Tuning an antibody against a Mycoplasma BspA protein

A phenylalanine in a target loop, cradled between the antibody's heavy chain (HC) and light chain (LC), is the landmark of this site. It belongs to a BspA family leucine-rich repeat surface protein from Mycoplasma capricolum. The structures and binding effects described here, however plausible, are computed and not measured.

Target sequence: PKEIKSLRNAFANRFEHHKEVTGFETWDTSEIIDMSYTFYNNETINVDLSSWKTDKVTNMQGMFKNAIKFNNNGKPLSWNTTKVT

Starting antibody Fv: VH: EVQLQQSGAELVKPGASVKLSCKASGYTYTFEDIHWVKQRPGQGLEWIGLIITFNDETYYNEKFKTRATLTVDKSSSTAYMQLSSLTSEDSAVYYCARLKLFDIEDDEEVWGTGTTVTVSS VL: QIVLTQSPALMAASPGEKVTITCSVSSSVRSSNLHWYQQKSETSPKPWIYGASKLASGVPIRFSGSGSGTSYSLTISSLEAEDAATYYCQQTLKSPVTFGGGTKLEIK

Computed backbone of the complex, before any changes:
């Protein structure tokens, strides 16, 4: 019933073994406020997230911590982080 | 403040099924993982499984995989555990919890108060 | 699965004594995935120490945790009567999440 405003831990690896999930790079993130730990410990992620809207995001703590392969699929990342504290 | 409210005690017969509920309240946003833990009287803690509410992905302890089913109703913020083919070994308190899988300080760990299930003939 | 073996299973100590409870893990885990719980009768387990050494909210500073790899411990620097409880270690590195068998601590 609640509008989705958080991607906290959404794609974090909970355990050493994790199933790969795809397609989320095209999601509409314009209403997301919390992106903390979204890809925490996700050692395989490397997709282009440039289309994600971050204007309302206030928390990106640990978003890519231990996401050792992430390089935005080799492309520049220019998110609006003015509300991130 | 996040709270997990569990359904009331269950008295059931061997061979039956039971479905326990765990309603989450007080959260700021909708994404949270729910774990289920069993504790037989006077004994230790046994993890049953996890449901990731974001995408309904589940992990089960192999011991329970054929008899336990974890589900979520996102519209009511309620997690469920159904356990089938009950025996006296299933008489226990069942907890739902938002466990801390990592040492992240701002992750909030919350346990429900438990649901007692008694299986008797 | 990863087996956690706690020692001792049962102990009694006097107020003021230093108490150490150990948790031996069957294969190496990260300290960030090793946690401790306190449970008193008729209540749910309470988070006590997380990430091997970090105190949960409200936990008295007389408690501490340490360890790495396969060997972890929980220490009470000066035992108080309210510390009587069962303590469990837990690993969250690999599914299934597993707990130690518990250490019941009683006051003499």
């Amino acid at each position: 019933p609640k509008e989705i405003k958080s991607l906290r831990n959404a794609f974090a690896n909970r355990f050493e073994h994790h199933k790969e999930v795809t397609g989320f790079e095209t999601w509409d993130t314009s209403e997301i406020i919390d992106m903390s730990y979204t890809f925490y410990n996700n050692e395989t992620i490397n997709v282009d997230l440039s289309s994600w809207k971050t204007d309302k995001v206030t928390n990106m703590q640990g978003m890519f911590k231990n996401a050792i392969k992430f390089n935005n699929n080799g492309k520049p990342l220019s998110w609006n982080t003015t509300k991130v504290t | 403040e996040v709270q997990l409210q569990q359904s009331g005690a269950e008295l059931v017969k061997p061979g039956a099924s039971v479905k326990l509920s765990c309603k989450a309240s007080g959260y700021t946003y909708t994404f949270e993982d729910i774990h289920w833990v069993k504790q037989r009287p006077g004994q230790g803690l046994e993890w049953i499984g996890l449901i990731i509410t974001f995408n309904d992905e589940t992990y089960y302890n192999e011991k329970f995989k054929t008899r336990a089913t974890l589900t979520v109703d996102k519209s009511s913020s309620t997690a469920y555990m159904q356990l089938s083919s009950l025996t006296s070994e299933d008489s226990a308190v069942y907890y739902c919890a938002r466990l801390k899988l990592f040492d992240i300080e701002d992750d909030e760990e919350v346990w429900g108060t438990g649901t007692t299930v008694t299986v008797s003939s | 699965q990863i087996v956690l073996t706690q020692s001792p299973a049962l102990m009694a100590a006097s107020p003021g004594e230093k108490v150490t409870i150990t948790c031996s893990v069957s294969s190496s885990v990260r300290s960030s995935n090793l946690h401790w719980y306190q449970q008193k009768s008729e209540t749910s387990p309470k988070p006590w120490i997380y990430g091997a050494s970090k105190l949960a909210s409200g936990v008295p500073i007389r408690f501490s945790g340490s360890g790495s790899g396969t060997s972890y411990s929980l220490t009470i620097s000066s035992l108080e009567a309210e510390d009587a409880a069962t303590y469990y270690c837990q690993q969250t590195l690999k599914s299934p999440v597993t707990f130690g068998g518990g250490t019941k601590l009683e006051i003499k």

Numbering is sequential along each chain. Antibody residues carry HC or LC, and unprefixed residues are the target's. Initially, both chains surround F15, HC D33 forms a salt bridge with R14, and LC K94 pairs with E16. Each design modifies the baseline, the best antibody so far.

HC T30A with HC I104L leaves predicted binding about the same, so the baseline stays. The alanine only grazes S6, and the leucine rests on Y37 and Y40 as isoleucine did.

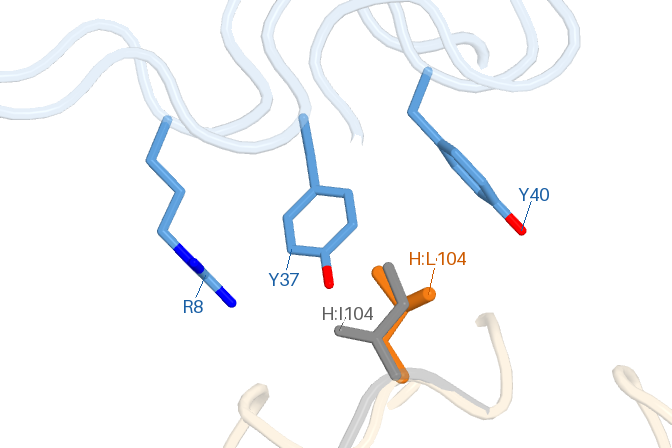
HC I104L near R8, Y37 and Y40, with the old side chain gray, the new one orange and target residues blue. Only one of the repeated predictions is pictured each time, with dashes for its possible hydrogen bonds; the text counts only contacts that most of the models share.

HC N55L with HC I104H is predicted to boost binding. The leucine gives an idle CDR-H2 position a hydrophobic contact with F11. The histidine keeps the packing on Y37 and Y40 and adds a hydrogen bond to N9. These gains apparently outweigh lost salt bridges to R8, and both substitutions enter the baseline.

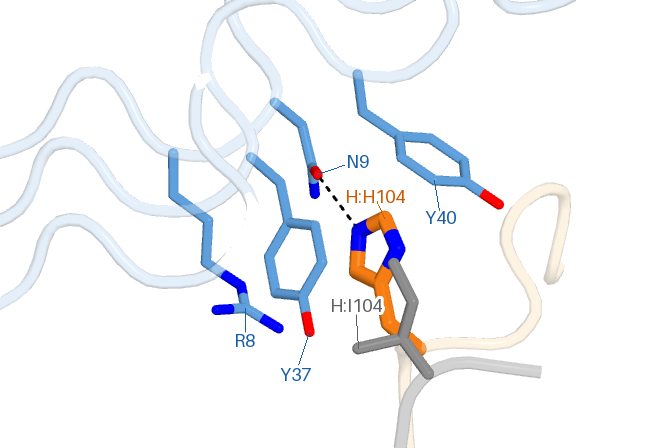
HC I104H beside R8, N9, Y37 and Y40.

With HC L50K, HC F54L, HC F102S and HC H104N, computed binding goes down. The lysine leaves F15, the leucine loses I4 and L7, the serine retains only Y40, and the asparagine only Y37. The antibody also shifts, separating HC D33 from R14. Thinner packing is a likely cause.

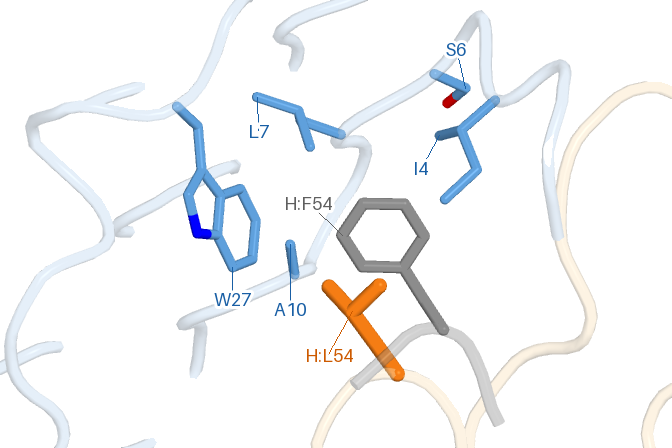
HC F54L near I4, L7, A10 and W27.

HC L50F, HC H104I and HC E105P make a poorer predicted binder. The phenylalanine adds contact with R14, but the other substitutions remove hydrogen bonds to N9, and proline replaces a salt bridge to R8 with a backbone hydrogen bond. The polar losses may outweigh the added packing.

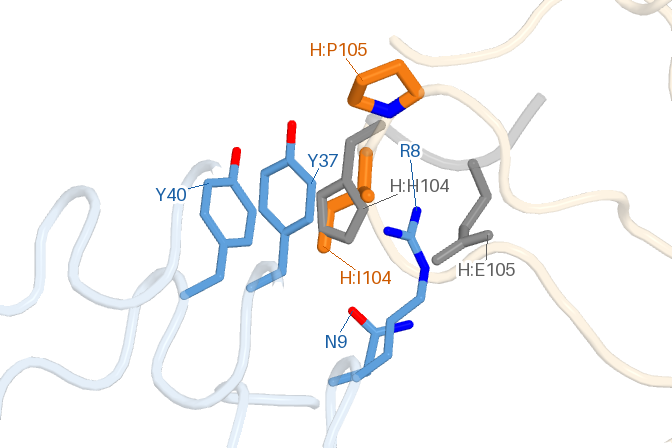
HC H104I and HC E105P beside R8, N9, Y37 and Y40.

HC F54R with HC F102N is predicted to weaken binding. The arginine bonds to the target backbone but gives up I4, L7 and W27 and brings a positive charge near R14, which probably repels it. The asparagine keeps only Y40 from the broad patch that phenylalanine covered.

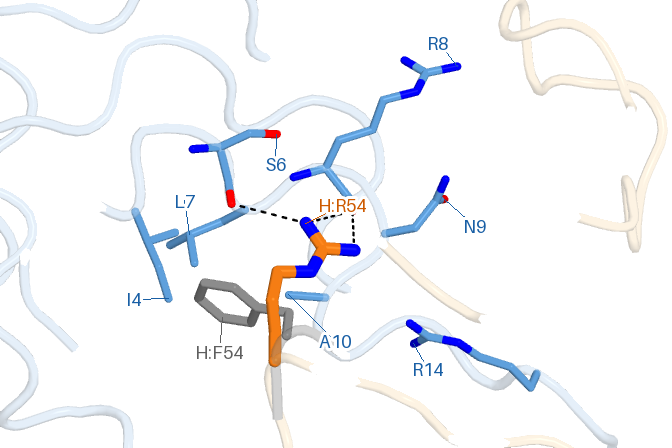
HC F54R near S6, R8, A10 and R14.

Computed binding goes down with HC D33P, HC L50A, HC T58A and LC L93M. Proline cannot form the salt bridge to R14, the alanines lose touch with F15 and K19, and the methionine's backbone no longer bonds to E16. Any of these losses could contribute.

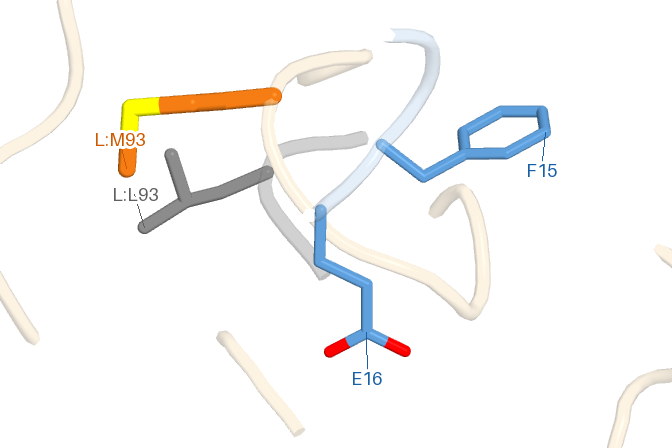
LC L93M beside F15 and E16.

HC Y29I with HC D33P is predicted to diminish binding. The isoleucine loses the tyrosine's contact with S6, and proline again touches R14 without balancing its charge. The pose shifts as well, drawing HC F54 off L7 and A10.

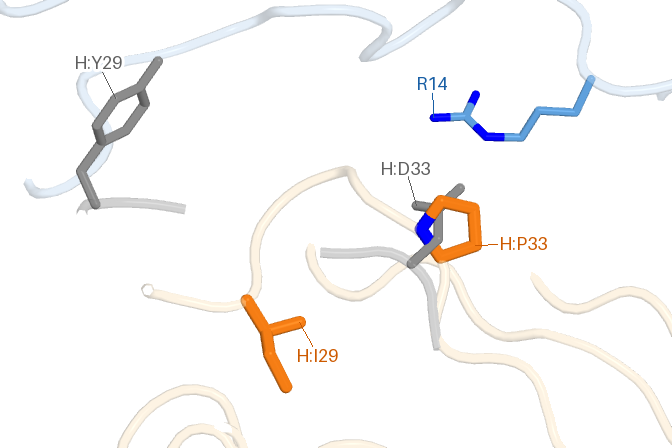
HC Y29I and HC D33P with R14, the old antibody overlaid on the new pose.

HC T30N, HC F102L, HC E105P and LC L93K yield a better predicted binder. Where threonine only brushed S6, asparagine nestles against I4 and S6 and hydrogen bonds to the backbone of K5 and S6. The lysine adds a salt bridge to E16, while the leucine retains N9, A12 and Y40. Proline gives up the salt bridge to R8, but HC D107 takes it over, which may offset the loss. All four substitutions join the baseline, their separate effects unknown.

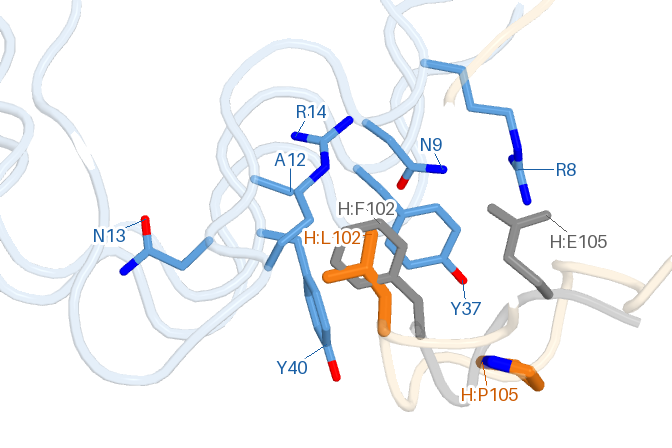
HC F102L and HC E105P near R8, N9, A12, R14, Y37 and Y40.

HC F54D, HC Y59S, HC D106P and LC S95F are predicted to weaken binding greatly. No reliable pose emerges, so new contacts cannot explain the result. In the baseline, HC F54 lies against I4, L7 and W27, a nonpolar setting that seems ill suited to aspartate.

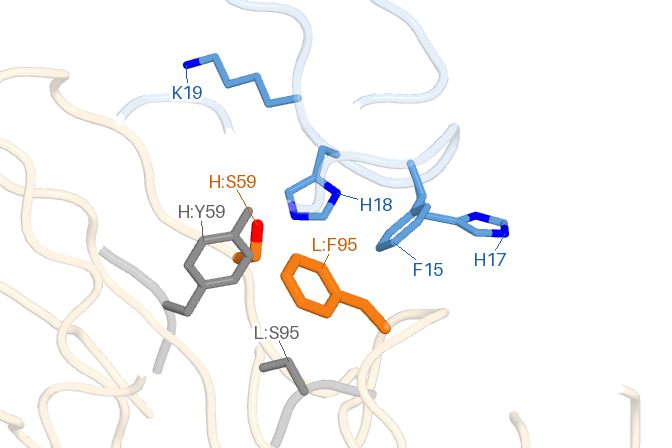
HC Y59S and LC S95F with F15, H17, H18 and K19.

With HC T58N, HC Y59D, HC L101S and LC K93Y, computed binding goes down sharply. The CDR-H2 substitutions lose their hydrogen bonds to K19, and serine barely reaches R14 where leucine covered R14 and F15. The tyrosine still hydrogen bonds to E16 but lacks the lysine's charge. The loop from R14 to K19 appears more loosely held.

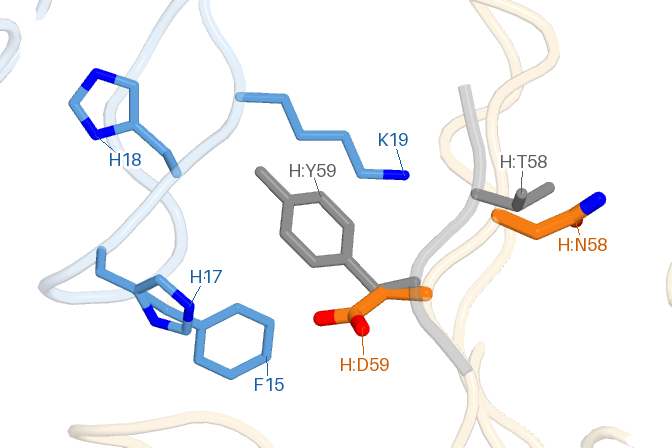
HC Y59D and HC T58N near F15, H17, H18 and K19.

HC N30P, HC D33I, HC L55E and LC K93V give a far poorer predicted binder. Proline loses the hydrogen bonds to K5 and S6, the salt bridges from HC 33 to R14 and LC 93 to E16 disappear, and glutamate abandons F11 and W27. Removing charge opposite charged residues while adding it beside aromatic rings is probably costly.

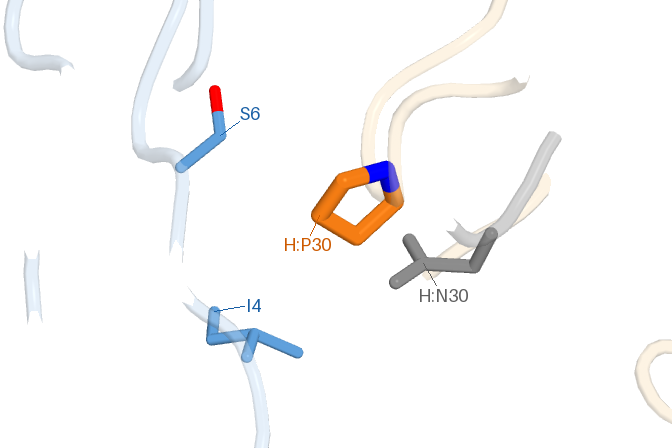
HC N30P near I4 and S6, the old antibody overlaid on the new pose.

HC F54W with HC E57F is predicted to diminish binding substantially. Tryptophan keeps the old contacts and adds P1 and A10, while HC 57 moves from K19 to E20. Elsewhere, HC E32 loses R8 and N9, and HC I52 loses R14. The bulkier rings may disturb the fit, though the local contacts do not explain so large a drop.

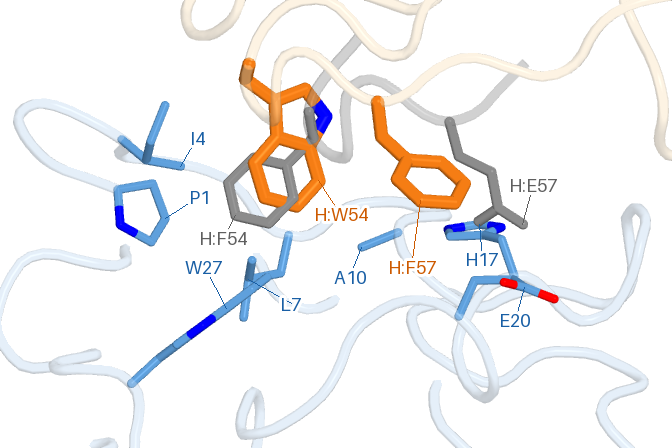
HC F54W and HC E57F with P1, I4, L7, A10, E20 and W27.

Computed binding goes down with HC Y29K, HC N30Q and LC S95R. Lysine vacates the tyrosine's place against K5, S6, I33 and D34. Glutamine, one methylene longer than asparagine, misses the hydrogen bonds to K5 and S6. The arginine's new bond to the H17 backbone apparently does not compensate.

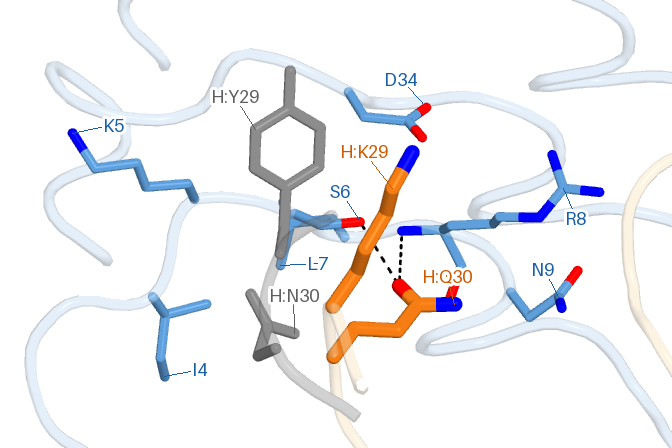
HC N30Q and HC Y29K near I4, K5, S6 and D34.

HC Y59R with HC L102A makes a much poorer predicted binder. Tyrosine lay against F15 and K19 and bonded to the K19 backbone, whereas arginine merely skims H18 and K19. Alanine keeps Y40 but loses N9 and A12, presumably for lack of reach.

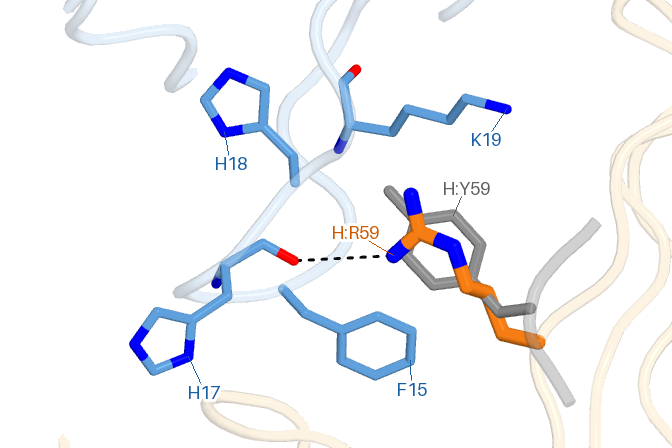
HC Y59R beside F15, H17, H18 and K19.

HC L50F, HC F54P and LC S95A are predicted to strengthen binding. The new phenylalanine spans R14 and F15, and alanine stays against F15. Proline trades I4, L7 and W27 for A10, while HC K74 picks up I4, HC L55 gains A10 and HC L102 gains R14. HC W47 and HC Y59 come off F15, so the benefit may lie in redistributed packing. All three substitutions are carried forward. Like HC E105P, HC L50F also appears in an earlier rejected design, a reminder that a group's outcome is no verdict on each member.

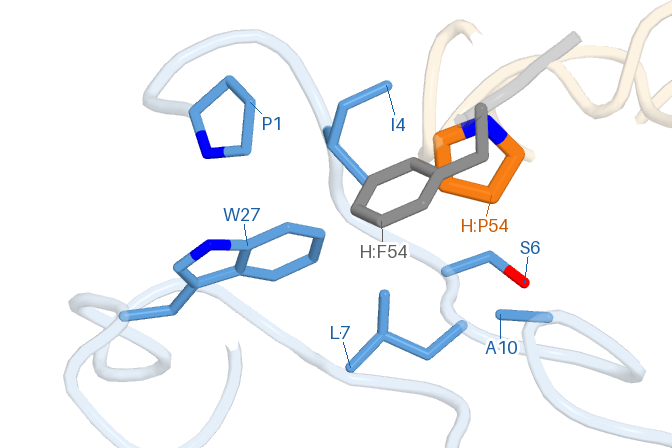
HC F54P near I4, L7, A10 and W27.

With HC N30H and HC L55V, computed binding goes down. Histidine touches S6 but loses I4 and the hydrogen bonds to the target backbone, suggesting that asparagine's geometry matters. The shorter valine keeps A10 and F11 but exchanges W27 for V21.

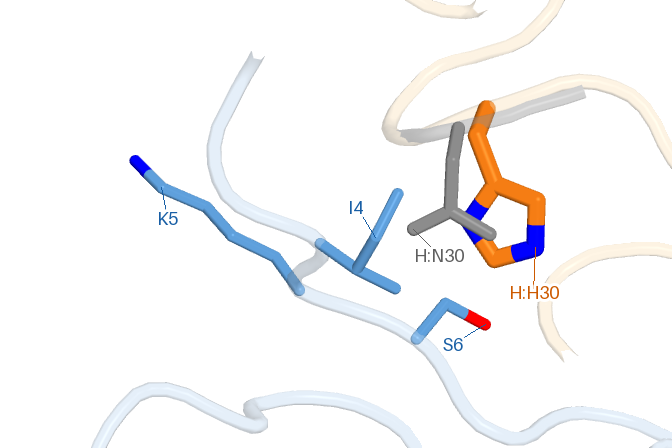
HC N30H beside I4, K5 and S6.

HC N30S, HC P105A and HC D107L are predicted to weaken binding severely. The antibody cannot be placed with confidence, so the cause is uncertain. Leucine could not reproduce the aspartate's salt bridge to R8 or hydrogen bond to N9, and serine may be too short to replace asparagine.

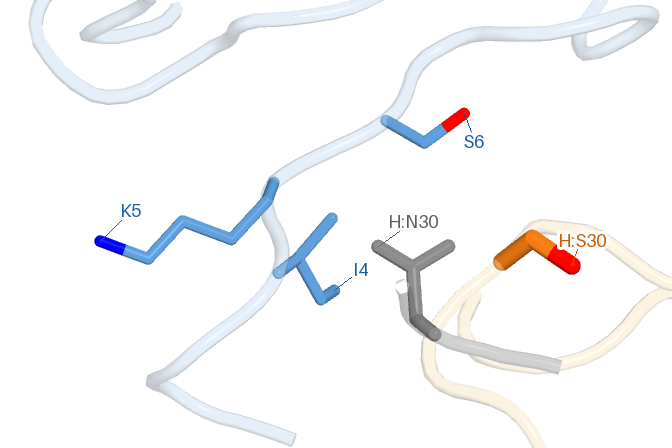
HC N30S with I4, K5 and S6.

The best design overall is the baseline completed by HC L50F, HC F54P and LC S95A. It also carries HC T30N, HC N55L, HC F102L, HC I104H, HC E105P and LC L93K. It is a far better predicted binder than the starting antibody, and its interface is modelled with moderate confidence.

Final antibody Fv: VH: EVQLQQSGAELVKPGASVKLSCKASGYTYNFEDIHWVKQRPGQGLEWIGFIITPLDETYYNEKFKTRATLTVDKSSSTAYMQLSSLTSEDSAVYYCARLKLLDHPDDEEVWGTGTTVTVSS VL: QIVLTQSPALMAASPGEKVTITCSVSSSVRSSNLHWYQQKSETSPKPWIYGASKLASGVPIRFSGSGSGTSYSLTISSLEAEDAATYYCQQTKKAPVTFGGGTKLEIK

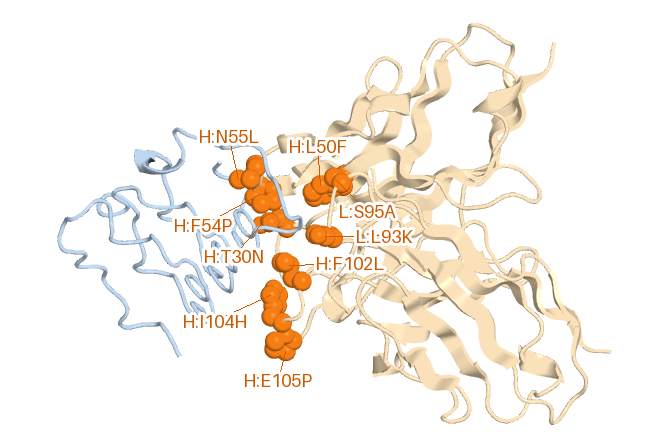
The final complex, with the target pale blue, the antibody pale orange and side chains that differ from the start as orange spheres.

The predictions favor an antibody that surrounds R14 and F15 with nonpolar side chains at HC 50, HC 52, HC 101 and LC 97, plus a small residue at LC 95. They also favor complementary charges: aspartate at HC 33 for R14, aspartate at HC 107 for R8, and lysine in CDR-L3 for E16. Around this core, the preferred designs have tyrosines at HC 29 and HC 59, asparagine at HC 30 for the K5 and S6 backbone, leucine at HC 55 for F11 and W27, and leucine at HC 102 with histidine at HC 104 for N9 and Y40.

Changes to avoid, on these predictions, are removing those charge pairs, replacing HC N30, trimming HC 101 or HC 102 to small side chains, and putting charge at HC 29, HC 50, HC 54, HC 55 or HC 59. Bulk is no guarantee, since proline at HC 54 appears in the best design and tryptophan in a much poorer one. Because every substitution comes with others, each preference remains an inference.